User: The target is a HIT family protein from Minwuia.

Target sequence: MAAGFRIDPRLADMSLAVGDWPLCHVRLVDDGRWPWLLLIPRREGAVELFDLSQADRAALIEEAAEAARAVRELIGADKTNVATLGNQVPQMHVHVIGRLKGDAAWPGPIWGAGEPEPMEPEAAHELVERLRDMVDIRFTF

Starting minibinder sequence: MSEEEDERLYEKYRKKLLEAAESDEDVDDEEVDRVLEEIRKVQRRLGRGIGVYIQMKLFEKRRRRR

Expert: All structures and outcomes here are computed predictions, plausible but unverified by measurement.

User: How do Arg48Met, Lys57Glu and Phe59Tyr alter the way the binder recognises the target?

Expert: Predicted recognition worsens, so the starting design remains the baseline. In it, the binder's loop residue Arg48 grazes target Ala104 and Glu117, while on binder helix 3, Lys57 pairs with target Glu126 and Phe59 rests against target Ile75 and Gly76. The variant has no reliable placement. Turning a salt bridge into like charges may contribute, but this trial cannot separate the mutations.

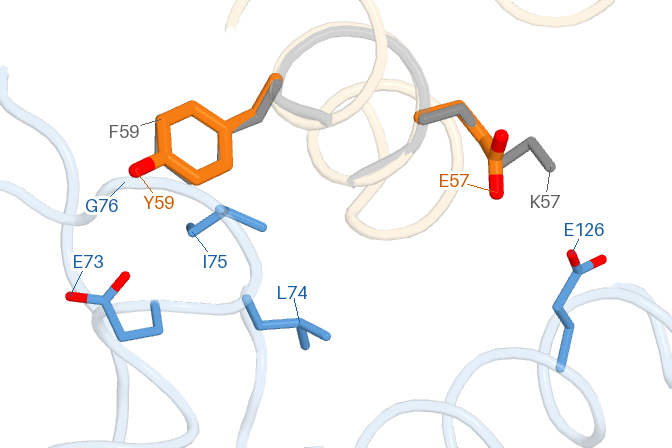
Phe59Tyr and Lys57Glu near target Ile75, Gly76 and Glu126, with old side chains gray, new ones orange and target residues blue. Throughout, dashed lines are the polar contacts of just the one model drawn; a bond that most other predictions lack is treated as absent in the text.

User: Briefly: Gly47Asp with Phe59Tyr, and binding?

Expert: They impair predicted binding and are dropped. Binder Tyr59 keeps phenylalanine's contacts with target Ile75 and Gly76. Binder position 47 trades light contact with target Arg33, Ala104 and Glu117 for a brush with Gly114. Losing a flexible glycine might strain this binder loop, though the contacts don't establish a cause.

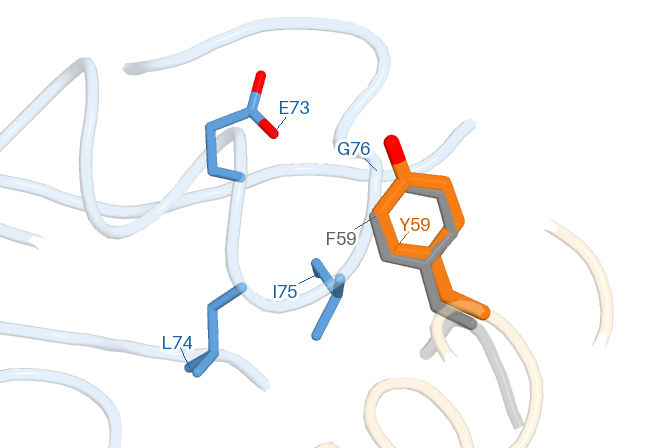
Phe59Tyr beside target Glu73, Leu74, Ile75 and Gly76.

User: True or false: a variant with Glu60Arg and Arg63Asn would outperform the baseline in binding the target.

Expert: False, the two are predicted to roughly tie, and the baseline stays. On binder helix 3, position 60 still lies against target Arg130, but like charges replace the salt bridge. Binder Asn63 loses both arginine's bridge to target Glu73 and its unfavourable closeness to Arg130. Perhaps these bridges add little, as is common where water competes for charged groups.

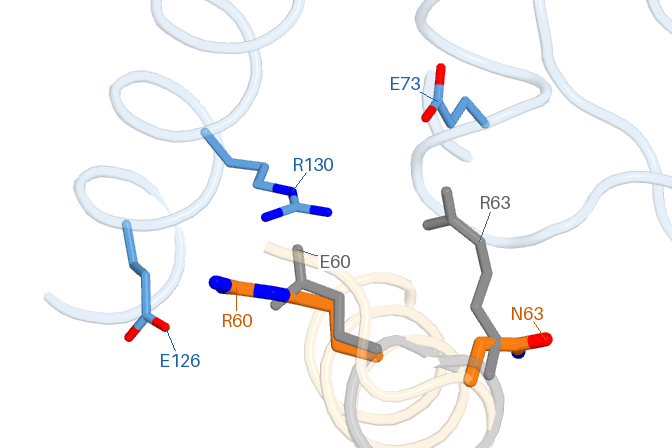
Glu60Arg and Arg63Asn with target Glu73, Glu126 and Arg130.

User: Do Gln43Phe and Arg63Lys confer improved recognition of the target?

Expert: No; predicted recognition is essentially unaffected, and neither is kept. Gln43, on binder helix 2, skims the target loop from Gly102 to Ala104, whereas phenylalanine finds no lasting contact. Binder Lys63 stays positive but only grazes target Glu73, again suggesting that this salt bridge is dispensable.

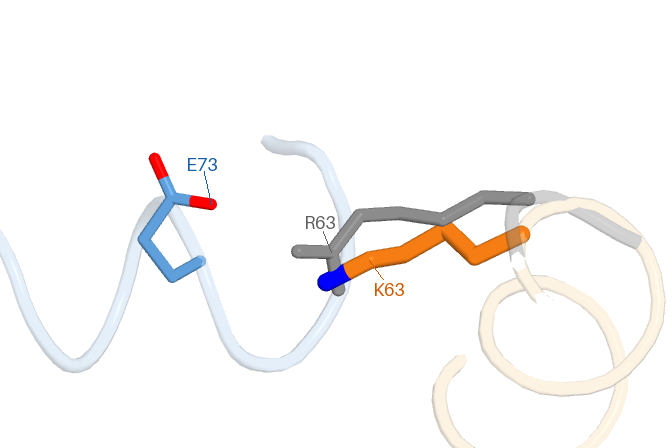
Arg63Lys near target Glu73.

User: Is complex formation with the target favoured or disfavoured by Gln43Ser and Phe59Tyr?

Expert: Favoured, the predictions say, and this becomes the baseline. Binder Ser43 gives up glutamine's faint contact with the target loop, Tyr59 stays against target Ile75 and Gly76, and binder Arg63 no longer crowds target Arg130. Easing that repulsion could help, but the contacts explain little. Tyr59 also appeared in both variants that fared worse, so it cannot take the credit alone.

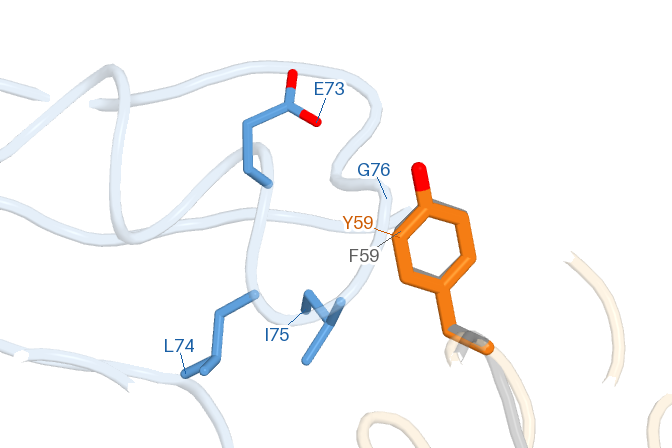
Phe59Tyr alongside target Glu73, Leu74, Ile75 and Gly76.

User: Consider Gly49Glu and Val52Asp. Do they raise, lower, or preserve binding to the target?

Expert: They lower predicted binding sharply, leaving no credible complex, and are discarded. The binder's loop residue Gly49 makes a backbone hydrogen bond to target Glu117. Val52, on binder helix 3, bonds backbone to backbone with target Gly32 and nestles among Trp34, Pro35 and Leu127. The mutations would put one acid beside another and bury a charge in a greasy pocket; either could be costly.

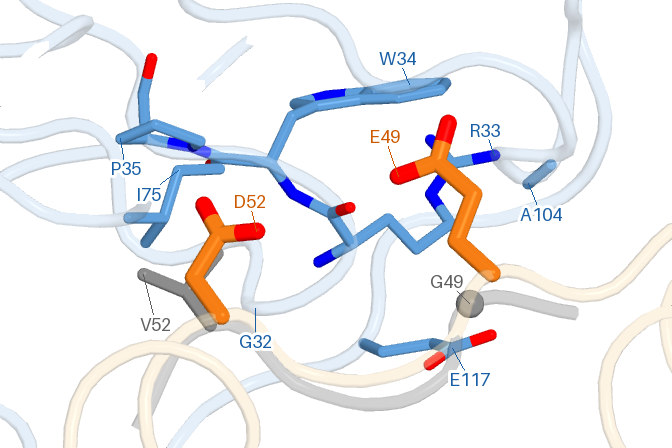
Val52Asp and Gly49Glu laid onto the earlier design's pose, near target Gly32, Trp34, Pro35 and Glu117.

User: How do Val52Glu, Tyr59Leu and Arg64Lys alter recognition of the target?

Expert: Modelled recognition becomes much worse, and the baseline holds. The variant has no dependable pose. Binder Arg64 had no regular target contact to lose, but Leu59 removes the ring lying on target Ile75 and Gly76, and Glu52 again aims an acid at the target's Trp34 and Pro35. Burying that charge is a likely, though unisolated, cause.

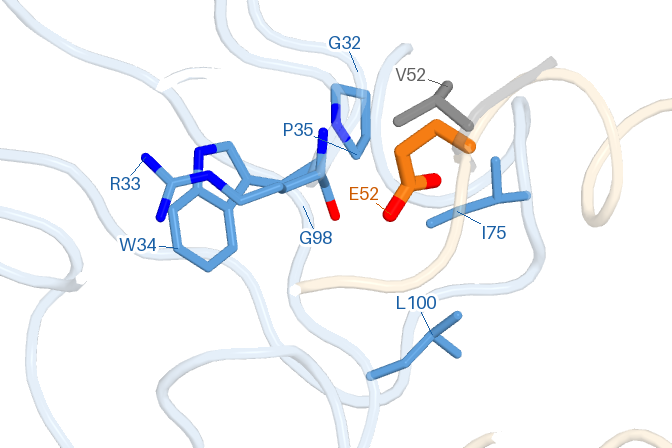
Val52Glu laid onto the earlier design's pose, among target Gly32, Trp34, Pro35 and Ile75.

User: Briefly: Tyr10Lys, Arg40Glu and Met56Glu, and binding?

Expert: They severely impair predicted binding, so none is retained. Tyr10, on binder helix 1, only brushes target Glu117, and Arg40, on helix 2, skims target Lys101 and Gly102. Binder Met56 is more embedded, lying against Leu74, Glu126, Leu127 and Arg130 of the target's helices. Glutamate would suit those leucines poorly, which may be why no convincing complex emerges.

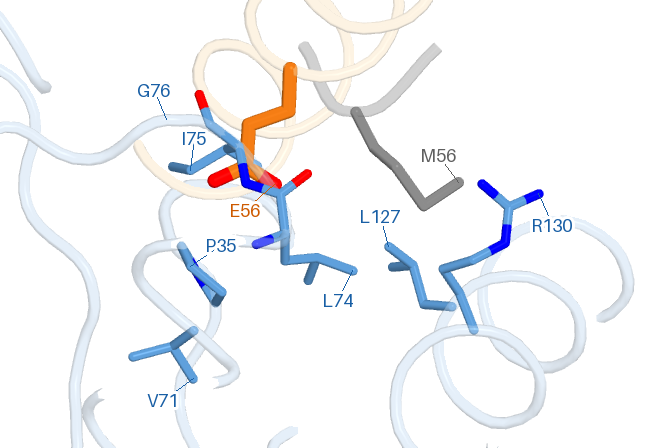
Met56Glu laid onto the earlier design's pose, near target Leu74, Leu127 and Arg130.

User: True or false: a variant with Tyr10Phe, Arg40Gln and Gln55Leu would outperform the baseline.

Expert: True, it is predicted to bind better and becomes the baseline. On binder helix 3, Leu55 meets target Ile75 and Leu100 as glutamine did, but offers these hydrophobic residues a matching surface. Binder Gln40 settles against target Gly102 and removes a positive charge near Lys101. Binder Phe10 loses the slight touch on target Glu117, and binder Tyr53 loses contact with target Glu126. Leucine is an appealing explanation, but the gain belongs to the set.

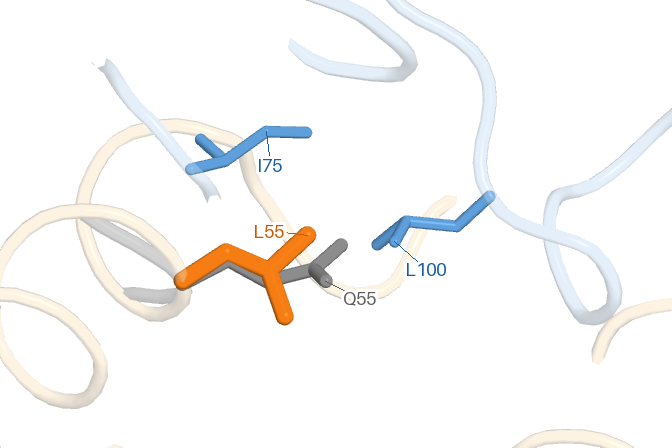
Gln55Leu beside target Ile75 and Leu100.

User: Do Gly47Glu, Val52Thr and Arg63Glu confer improved recognition?

Expert: No; computed recognition is about the same, so the baseline stands. Binder Thr52, similar in shape to valine, keeps the backbone bond to target Gly32 and the contacts with Pro35 and Leu127, while adding hydrogen bonds to the backbone of Gly32 and Trp34. The pocket seems to tolerate a small polar group whose bonding is satisfied. Binder Glu47 bonds to the backbone of target Gly114, and binder Glu63 loses the bridge to target Glu73, so gains and losses may cancel.

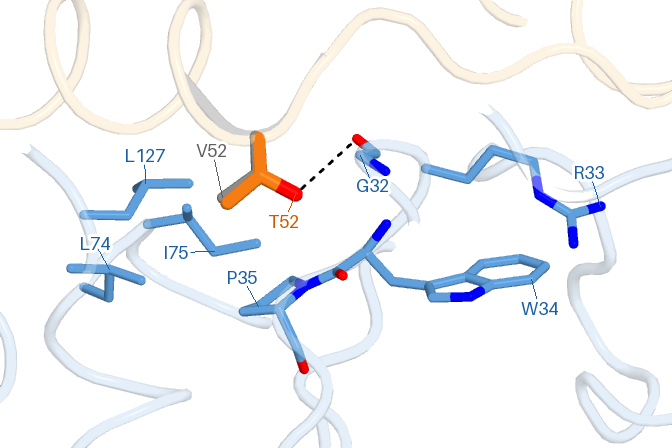
Val52Thr among target Gly32, Trp34, Pro35 and Leu127.

User: Is complex formation favoured or disfavoured by Ser43Gln and Tyr59Phe?

Expert: Strongly disfavoured in the prediction, and both are rejected. In the baseline, binder Ser43 lightly meets target Gly102 to Ala104, and Tyr59 reaches target Glu73 as well as Ile75 and Gly76. Restoring the original residues leaves the binder's placement uncertain. The starting design docked with both, so their effect apparently depends on the surrounding sequence; the contacts don't explain so large a drop.

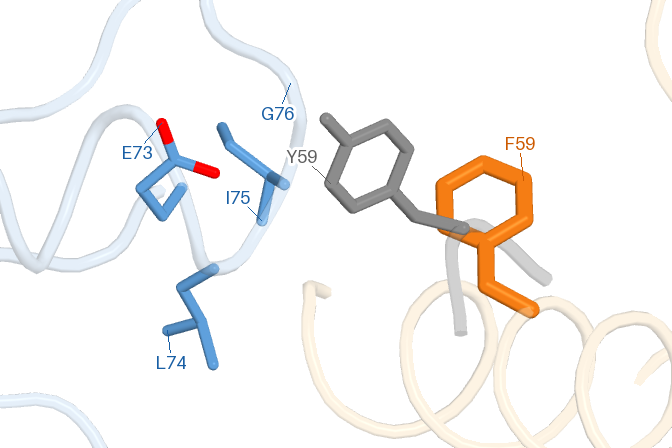
Tyr59Phe near target Glu73, Ile75 and Gly76.

User: Consider Gly47Asp, Tyr53Leu and Arg63Gln. Do they raise, lower, or preserve binding?

Expert: They lower predicted binding and are not carried forward. On binder helix 3, Leu53 keeps tyrosine's contact with target Ala123 and adds Glu126, while Gln63 loses the bridge to target Glu73. Binder Asp47 again shifts toward target Gly114. Both Asp47 variants fare worse, which casts suspicion on it, but the variant with Glu47 tied, so neither negative charge nor losing glycine is a sufficient explanation.

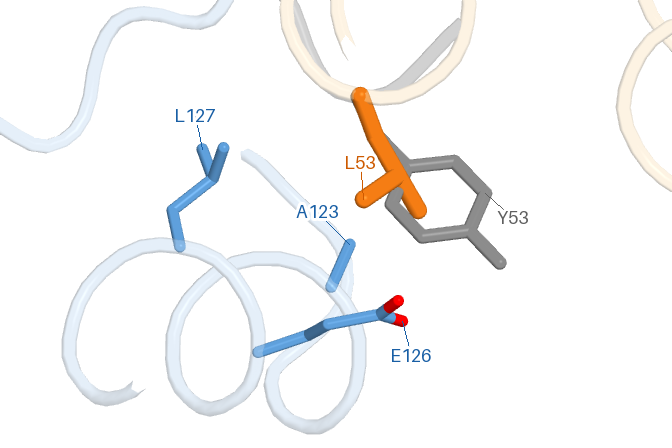
Tyr53Leu beside target Ala123, Glu126 and Leu127.

User: How do Arg48Tyr, Leu55Phe and Met56Leu alter recognition?

Expert: Predicted recognition worsens greatly, with no trustworthy pose, and the baseline is unchanged. Binder Tyr48 removes a positive charge near target Glu117. Binder Phe55 adds bulk against target Ile75 and Leu100, and Leu56 puts a branched chain where flexible methionine fits between target Leu74 and Leu127. Both remain hydrophobic, so shape may matter here too, although the loop mutation could also be responsible.

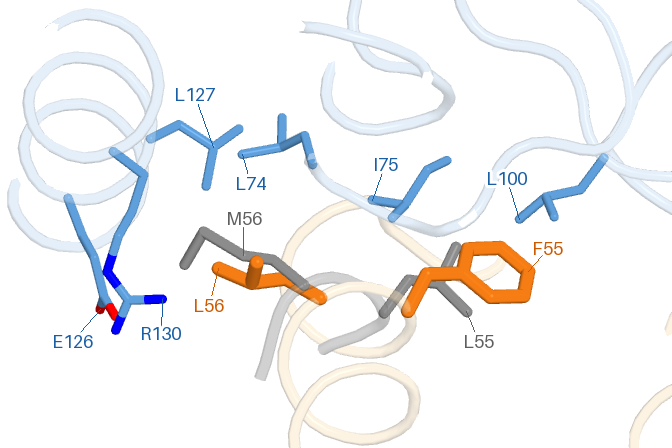
Met56Leu and Leu55Phe with target Leu74, Ile75, Leu100 and Leu127.

User: Briefly: Val52Trp, Leu55Phe and Lys57Asn, and binding?

Expert: They impair predicted binding heavily and are set aside. The model cannot place this binder with confidence. Tryptophan is probably too large for valine's niche by target Trp34 and Pro35, binder Phe55 again enlarges the residue facing target Ile75, and binder Asn57 cannot form lysine's salt bridge to target Glu126. Overcrowding is plausible but unproven.

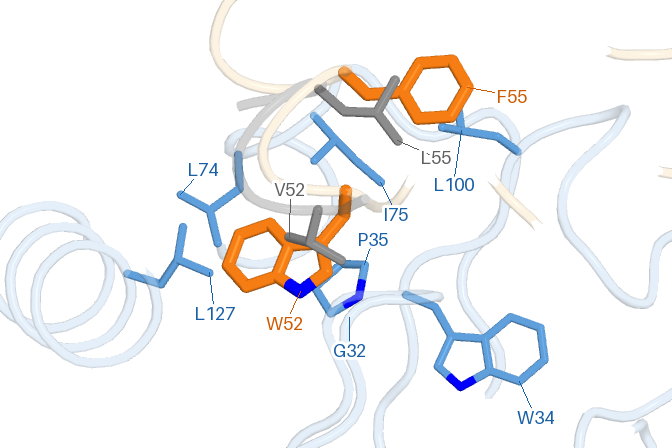
Val52Trp and Leu55Phe near target Trp34, Pro35, Ile75 and Leu100.

User: True or false: a variant with Ser43Thr, Leu55Gln and Tyr59Val would outperform the baseline.

Expert: False, it is expected to underperform, so the baseline remains. Binder Gln55 returns a polar group to target Ile75 and Leu100, and the smaller Val59 keeps Ile75 but loses target Glu73 and Gly76. Binder Glu60 also comes near the like-charged target Glu126. These costs seem to outweigh a new hydrogen bond from binder Thr43 to the backbone of target Gly102 and a new salt bridge from binder Arg48 to target Glu117.

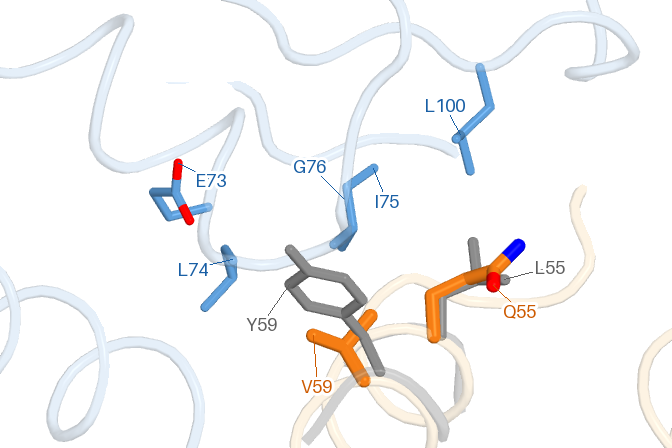
Tyr59Val and Leu55Gln with target Glu73, Ile75, Gly76 and Leu100.

User: Do Arg44Trp, Gly49Arg and Tyr59His confer improved recognition?

Expert: No, predicted recognition is far worse, with no settled complex, and none is kept. Arg44, on binder helix 2, skirts target Lys101 to Ala104 and Trp106, where tryptophan might fit poorly. Binder His59 offers target Ile75 a smaller, more polar ring. Binder Arg49 could in principle attract target Glu117, yet variants with either charge here fare badly, hinting that the backbone bond to Glu117 benefits from glycine.

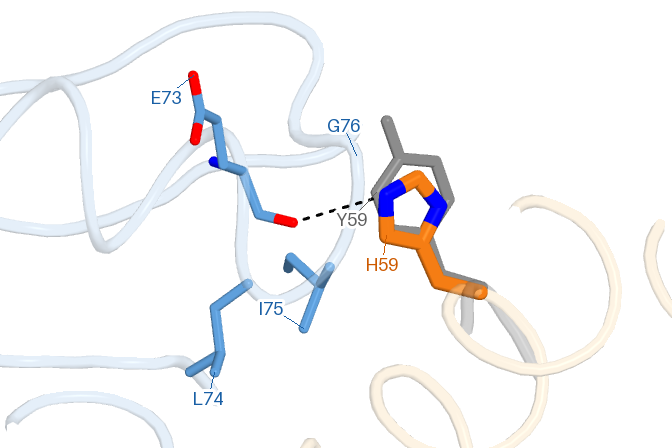
Tyr59His beside target Glu73, Ile75 and Gly76.

User: Is complex formation favoured or disfavoured by Arg48Lys, Glu60Arg and Arg63Gln?

Expert: Neither; predicted formation is about the same, and the baseline stays. Binder Lys48 preserves the positive charge and the light contact with target Ala104 and Glu117, and binder Tyr53 regains target Glu126. Binder Arg60 and Gln63 forfeit the bridges to target Arg130 and Glu73, further evidence that this end of helix 3 is forgiving.

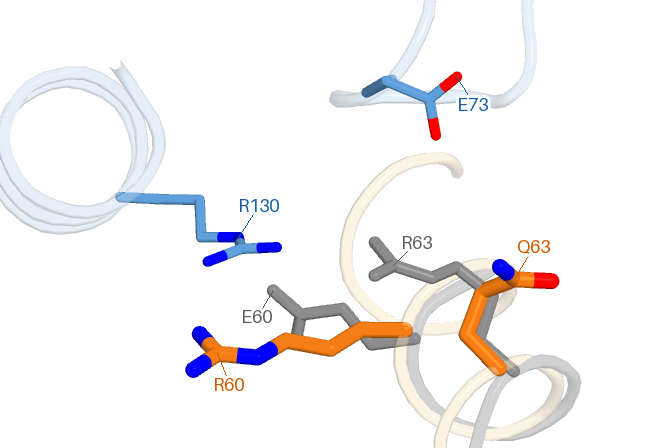
Glu60Arg and Arg63Gln near target Glu73 and Arg130.

User: Consider Asp6Glu, Asp24Glu and Val42Leu. Do they raise, lower, or preserve binding?

Expert: They raise predicted binding, giving a new baseline. These binder positions, in helix 1, a loop and helix 2 respectively, make no lasting target contact before or after. Elsewhere, binder Ser43 gains a hydrogen bond to the backbone of target Gly102, and binder Arg48 a salt bridge to target Glu117. Glutamate and leucine suit helices better than aspartate and valine, so the effect may come indirectly through the binder's fold.

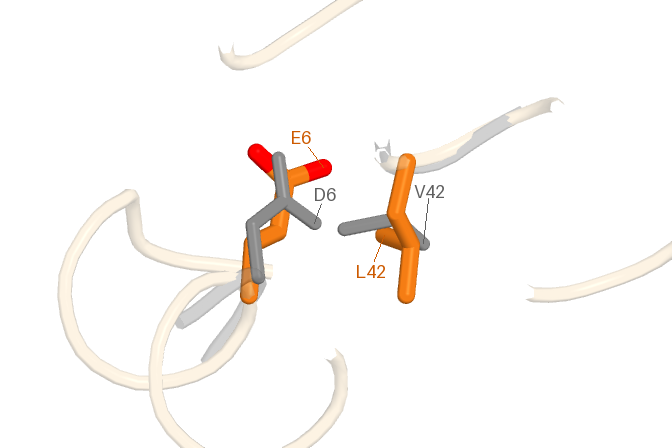
Asp6Glu and Val42Leu, with no target residue close enough to be drawn.

User: Which design is best overall?

Expert: That baseline, which has a confidently modelled interface and is predicted to bind far better than the start. It carries Asp6Glu, Tyr10Phe, Asp24Glu, Arg40Gln, Val42Leu, Gln43Ser, Gln55Leu and Phe59Tyr.

Final sequence: MSEEEEERLFEKYRKKLLEAAESEEDVDDEEVDRVLEEIQKLSRRLGRGIGVYILMKLYEKRRRRR

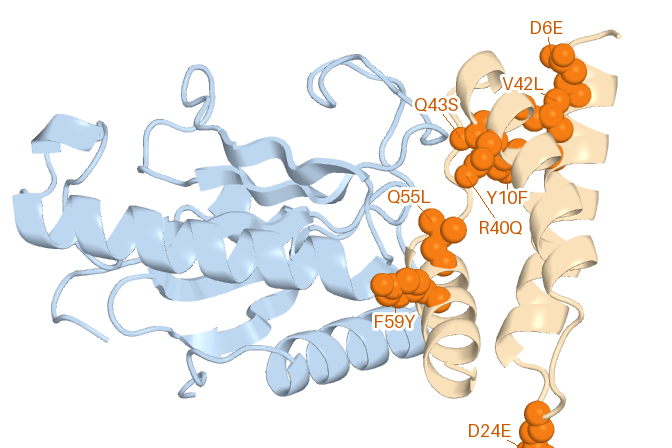
The whole final complex, with the target pale blue, the binder pale orange and side chains that differ from the start as orange spheres.

User: What does this target want from a binder?

Expert: The predictions favour a closely fitted hydrophobic face on binder helix 3: small, branched Val52 against target Trp34, Pro35 and Leu127, with threonine tolerated; Leu55 against target Ile75 and Leu100; flexible Met56 between target Leu74 and Leu127; and aromatic Tyr59 over target Ile75 and Gly76.

Around that face, they favour polar contacts. Target Glu117 meets binder Arg14, Arg48 and the backbone of Gly49, while binder Ser43 and Arg44 bond to the backbone of the target loop from Lys101 to Ala104. Binder Lys57 pairs with target Glu126 and is probably worth keeping, whereas the charges at binder positions 60 and 63 appear negotiable.

The predictions argue against acids at binder positions 52 and 56, bulky rings at 52 and 55, charged replacements for Gly49, and aspartate at 47. Every mutation was tested alongside others, so these preferences remain inferences.